Engineer: How does a small helical protein grip a patch where leucines, valines and an isoleucine sit among acidic side chains? That is the problem posed by this Asp23/Gls24 family envelope stress response protein from Actinomycetes.

The target sequence: MSADSGAQDRAEQIAAAVCSLPGVAGLHGGMFGEVGTYLPGRRVVGVRIGESRVAVHVSLVLDAPVLDTAAAVRTAAQQVVALPVDVTVEDIVPESFS

The starting minibinder, 68 residues long: SEKRKIVKKHFEEIMNSGEIKDRRGLLSDKDLKALYKYVDELADSDAVSPKTAYKAMREATLEILANN

Predicted starting complex, target first:
């Protein structure tokens, strides 16, 4: 599998891997919606792959072990890209909106 | 640091909250040691803001109380 110029595919791969983790409620676009990657016809929320680092912003569920889950998010993103990964837990929320 | 002071103040607020204040006597010395270690870890994490740390510390305290 190539690790080259497929940053758009990588952002989608990171989002999928992160959202599959137990304890992750979803990706979070940052305070102003500023964290994301634009793809043709859609946007990957909460993942930005820069020249030297990757940012991943998430919301966790109330019961999640916060530090362990944040570490799992970082590890999952690092399986996709060979760059330092900055994880930010933006919120802790219930699993469903009510 | 400023973050560490804020996070520790938040933990004091949690321990004095109405939901927890009357139940804190159920926390063993081992429970308190584990909670303070967790507080320090949250305070030192670059992934967790003081707001998020507050929520995490409150949930951890309530979980320990529920399991006692």
């Amino acid at each position: 599998m190539s690790a080259d110029s497929g940053a758009q595919d990588r952002a989608e791969q990171i989002a999928a891997a992160v959202c599959s983790l137990p304890g992750v409620a979803g990706l979070h676009g940052g305070m102003f919606g500023e964290v994301g990657t634009y793809l043709p016809g859609r946007r990957v929320v909460g993942v930005r792959i820069g020249e030297s680092r990757v940012a991943v912003h998430v919301s966790l569920v109330l019961d999640a072990p916060v530090l362990d889950t944040a570490a799992a998010v970082r590890t999952a993103a690092q399986q996709v890209v060979a760059l330092p990964v900055d994880v930010t837990v933006e919120d802790i929320v219930p699993e469903s909106f009510s | 640091s400023e973050k560490r002071k804020i996070v520790k103040k938040h933990f004091e607020e949690i321990m004095n909250s109405g939901e927890i204040k009357d139940r804190r006597g159920l926390l063993s010395d081992k429970d308190l040691k584990a909670l303070y270690k967790y507080v320090d870890e949250l305070a030192d994490s670059d992934a967790v803001s003081p707001k998020t740390a507050y929520k995490a510390m409150r949930e951890a305290t309530l979980e320990i109380l529920a399991n006692n």

Analyst: All structures and outcomes here are computed predictions, not laboratory measurements. On binder helix 3, Y38 and L42 rest against target L67, and loop residue A47 shares a backbone hydrogen bond with target V89. Helix 4 contributes T52, K55, A56 and E59, the last near the like charge of target D63.

Engineer: Suppose E41K is introduced into the binder. What happens to binding?

Analyst: Probably little change, by prediction. On helix 3, E41 grazes target L67, while lysine lies against it, presumably using its hydrocarbon stem. The closer contact brings no clear gain, so the starting design stays.

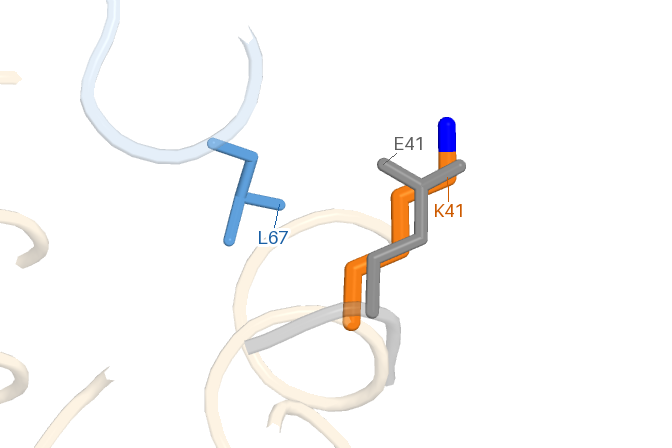
E41K beside target L67, with the old side chain gray, the new one orange and target residues blue. These views use one predicted model apiece and draw its polar contacts as dashes; only those that persist from model to model count as bonds in the text.

Engineer: Verdict on E41W with D46L?

Analyst: Predicted to be very detrimental. Originally, E41 skims target L67 and loop residue D46 skims target V87. With both made hydrophobic, the binder has no reliable placement, so contacts cannot explain the loss.

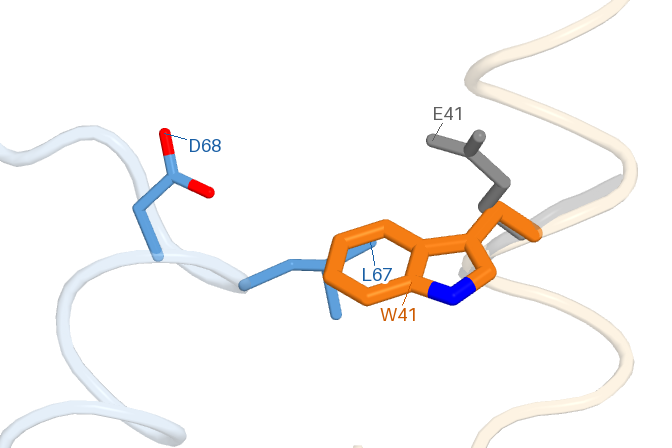
E41W laid onto the earlier pose, near target L67 and D68.

Engineer: Is binding preserved when E41W comes with A47Q?

Analyst: No, predicted binding is greatly reduced. Glutamine could in principle keep A47's backbone bond to target V89, but the pose is uncertain. Tryptophan, present in both losing pairs, is a suspect, though neither pair isolates it.

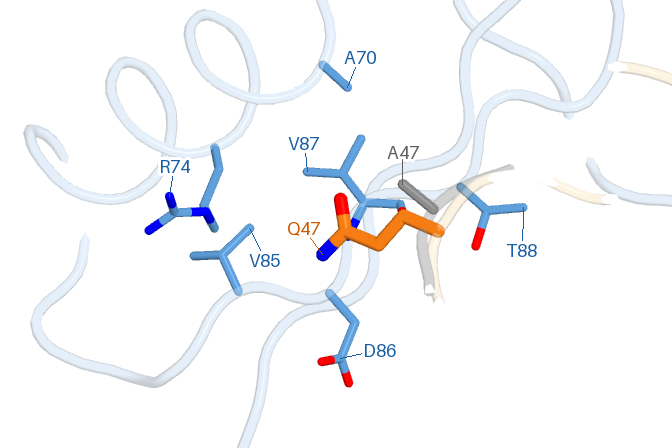
A47Q laid onto the earlier pose, near target A70, R74 and V87.

Engineer: Does Y38V with T52F raise, lower or preserve binding?

Analyst: It lowers predicted binding sharply. Beforehand, Y38 covers target L67, while T52 fits against target V89 and I92 and hydrogen bonds to the V89 backbone. No dependable pose emerges afterward. Valine may reach too little, or phenylalanine may need too much room.

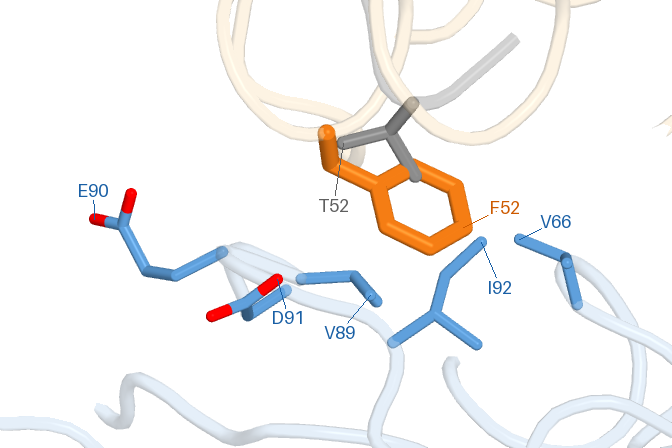
T52F among target V66, V89 and I92.

Engineer: Does binding rise after T52E with E63K?

Analyst: No, it is predicted to fall steeply, with no settled pose. Binder E63, on helix 4, has no stable target contact to lose. A plausible cause is the acid at binder position 52, facing hydrophobic target residues and close to target E90 and D91.

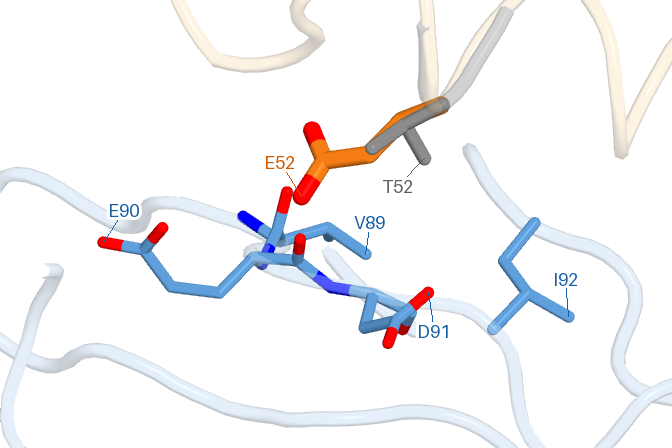
T52E laid onto the earlier pose, beside target V89, E90, D91 and I92.

Engineer: Which direction does binding move with T52V and A56L?

Analyst: Downward, in the prediction. Binder A56 sits against target V66, one helical turn from T52, so both changes alter the same face. The new placement is unresolved, and this step cannot separate their effects.

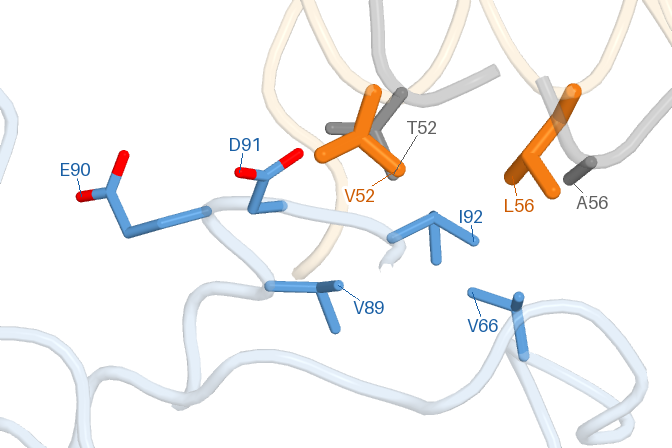
T52V and A56L near target V66, V89 and I92.

Engineer: Suppose T52V goes in alone. What happens?

Analyst: Binding is predicted to improve. Valine gives up threonine's hydrogen bond but still meets target V89 and I92, and binder V48 now reaches V89 too. Swapping a hydroxyl for a methyl at similar size seems to suit this greasy spot, which implicates A56L in the previous loss. T52V is carried forward in the best design so far.

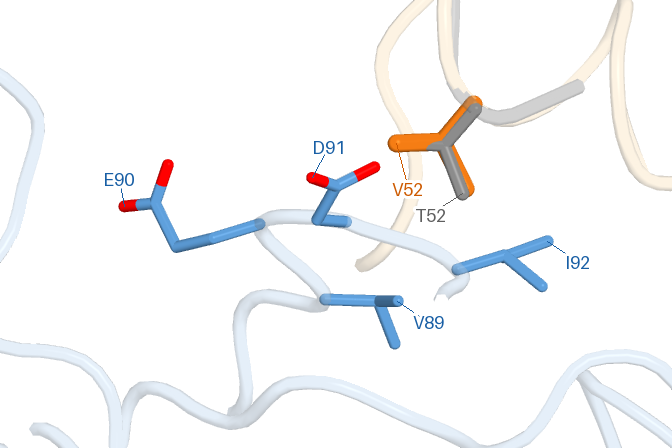
T52V beside target V89, E90, D91 and I92.

Engineer: Verdict on adding E41Y?

Analyst: Strongly detrimental, as modelled. Glutamate's light touch on target L67 gives way to an uncertain pose. This isolated change echoes the tryptophan pairs, suggesting that binder position 41 accepts flexible charged chains more readily than aromatic rings.

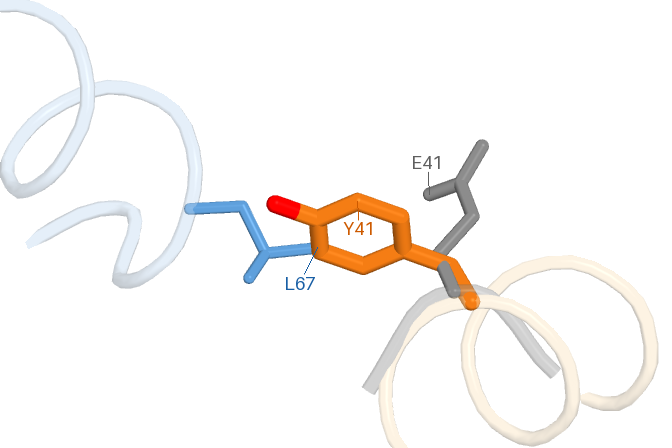
E41Y laid onto the earlier pose, beside target L67.

Engineer: Is binding preserved in the Y38P variant?

Analyst: No, it is predicted to be much reduced. Tyrosine leans on target L67, whereas proline makes no lasting contact. Binder E41 and L42 gain contacts with target L67 and V66, respectively, without compensating. Proline lacks a backbone amide hydrogen and may also distort helix 3.

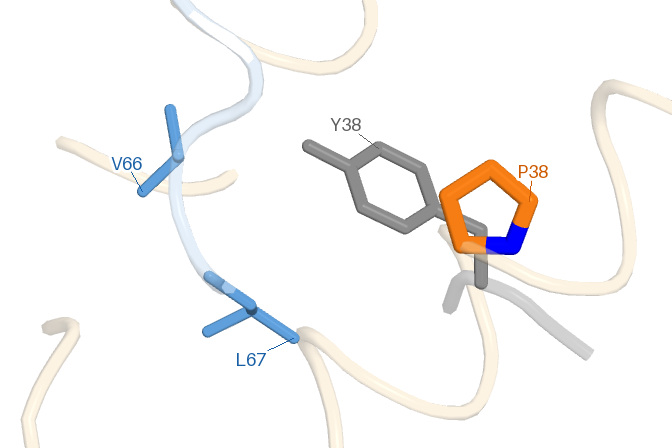
Y38P near target V66 and L67.

Engineer: Does V52Y raise, lower or preserve binding?

Analyst: It greatly lowers expected binding. Valine nestles against target V89 and I92, but tyrosine leaves no trustworthy pose. Together with the phenylalanine variant, this suggests too little space for a ring.

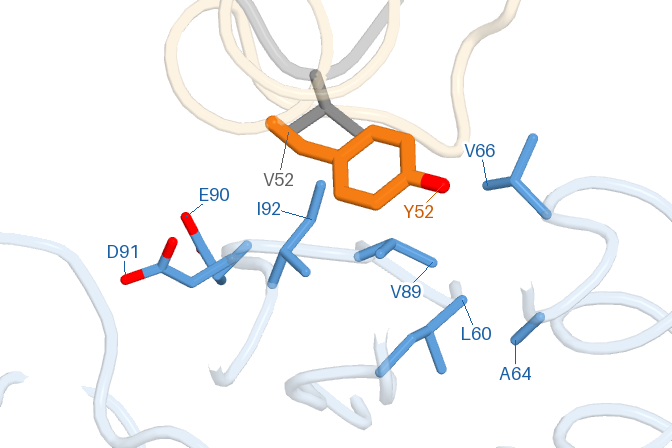
V52Y among target L60, V66, V89 and I92.

Engineer: Does binding rise after K55R?

Analyst: No, predicted binding falls. Arginine keeps lysine's salt bridge to target D91 and its contact with target I92, and adds a hydrogen bond to the I92 backbone. However, binder V48 loses its hold on target V89, which may outweigh that gain. Lysine stays.

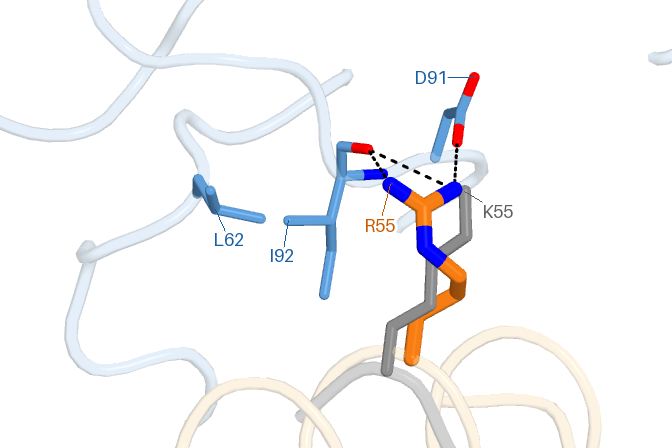
K55R beside target L62, D91 and I92.

Engineer: Which direction does binding move with A47M?

Analyst: Nowhere; the prediction stays about flat. Methionine keeps the backbone bond to target V89 and reaches target A70 and V87. Binder D46 gains a salt bridge to target R74, and V52 meets target E90, but Y38 leaves target L67. The gains and loss may cancel, and alanine is retained.

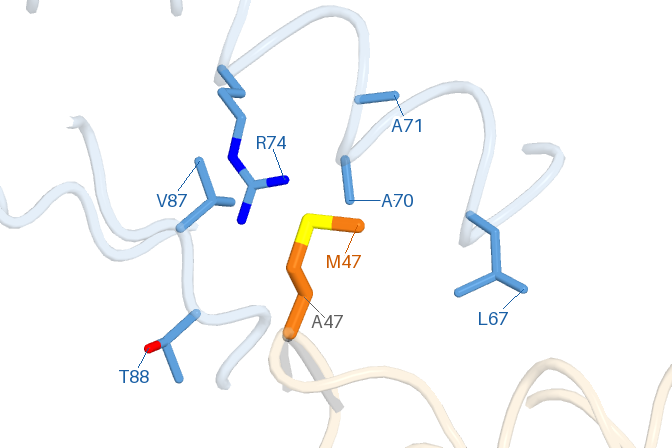
A47M among target L67, A70, R74 and V87.

Engineer: Suppose H10R and E59L are introduced together. What happens?

Analyst: Binding would likely improve, by prediction, and both join the best design so far. Binder position 10, on helix 1, has no persistent target contact either way. E59 presses on target L62, while leucine only brushes target L62 and I92, and binder A56 loosens from target V66. These contacts do not explain the gain. Removing an acid near an acidic surface may help, but neither change is isolated.

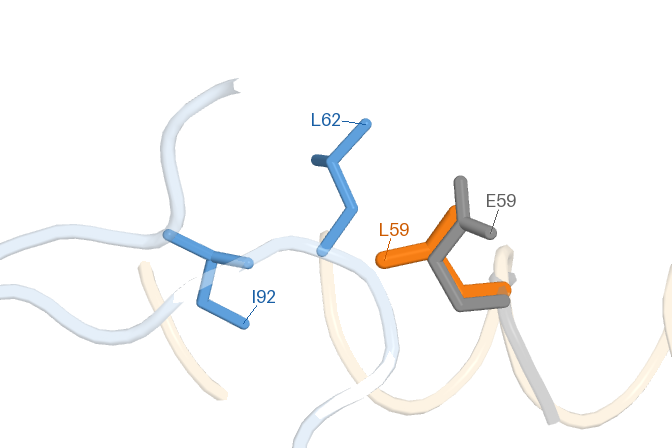
E59L beside target L62 and I92.

Engineer: Verdict on A56G with E63K?

Analyst: Beneficial in the prediction, so both are kept. Where binder E63 has no regular partner, lysine lies along target L62 and forms a salt bridge with target D63. A56 grazes target V66 and I92; glycine grazes L62 and I92. The pose shifts: binder Y38 gains target L62 and D63, and E41 gains target P65, while L42 leaves target L67 and V52 leaves target V89. Charge pairing and extra room from glycine could both contribute.

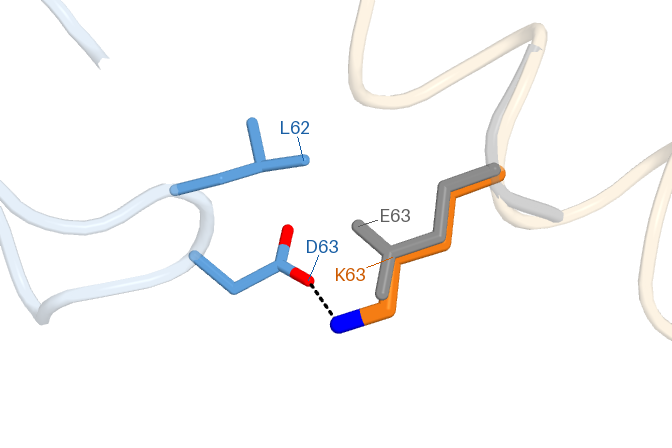
E63K beside target L62 and D63, with the old binder laid onto the new pose.

Engineer: Is binding preserved with K51Y and K63N?

Analyst: No, computed binding drops heavily. On helix 4, K51 lightly touches target M31, while tyrosine finds no consistent partner. N63 trades target L62 and the D63 salt bridge for target T88 and a hydrogen bond to the V89 backbone. Binder E41 also loses its bond to the backbone of target L67. Losing the charge pair may unseat the binder, though K51Y could share the blame.

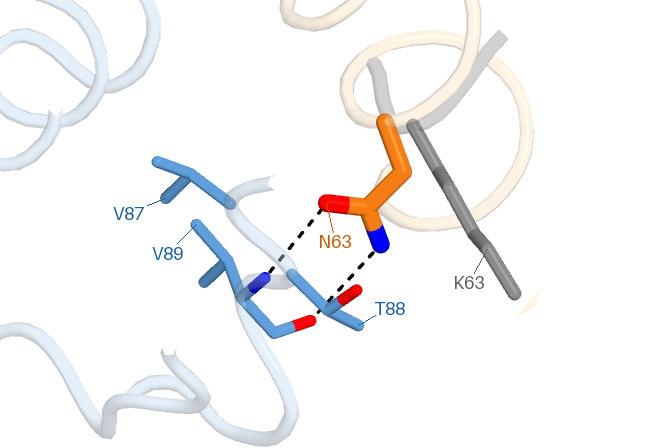
K63N near target V87, T88 and V89, with the old binder laid onto the new pose.

Engineer: Does A60L raise, lower or preserve binding?

Analyst: It roughly preserves predicted binding. Either side chain at this helix 4 position only skims target L62 and D63. Binder Y38 loses contact with both at no clear cost, and the change is not kept.

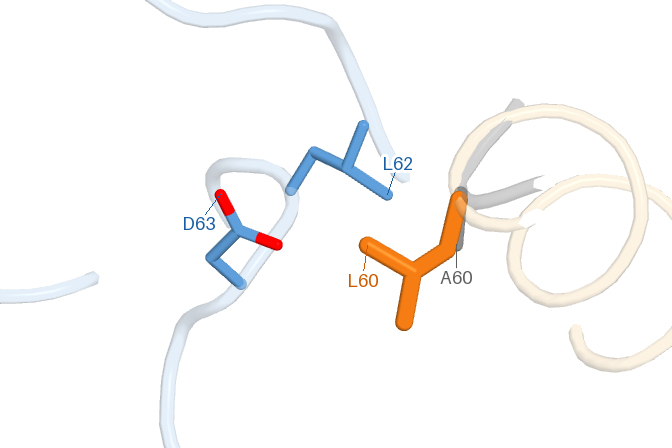
A60L beside target L62 and D63.

Engineer: Which design is best overall?

Analyst: The one carrying H10R, T52V, A56G, E59L and E63K, predicted to bind far better than the start: SEKRKIVKKRFEEIMNSGEIKDRRGLLSDKDLKALYKYVDELADSDAVSPKVAYKGMRLATLKILANN

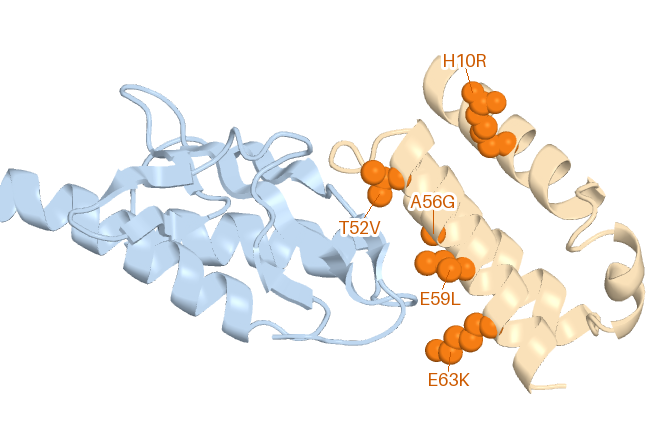
The whole final complex, with the target pale blue, the binder pale orange and side chains that differ from the start as orange spheres.

Engineer: What does this target want from a binder?

Analyst: The predictions favor compact hydrophobic contacts flanked by positive charges. Binder position 52 gives the clearest lesson: valine, finally lying against target E90, D91 and I92, beats threonine and tyrosine. Lysines at binder positions 55 and 63 pair with target D91 and D63, and L59 covers target L62. Position 56 appears to need a small residue, although G56, L59 and K63 each improve the design only as part of a pair.

In the binder's loop, A47 bonds to the backbone of target V89, where methionine is also tolerated, and V48 adds hydrophobic contact. On helix 3, Y38 meets target L62 and D63, L42 meets target V66, and E41 hydrogen bonds to the backbone of target V66 and L67.

The predictions disfavor aromatic rings at binder positions 41 and 52, proline at 38 and arginine at 55. Less directly, they also argue against an acid at 52 and added bulk at 56.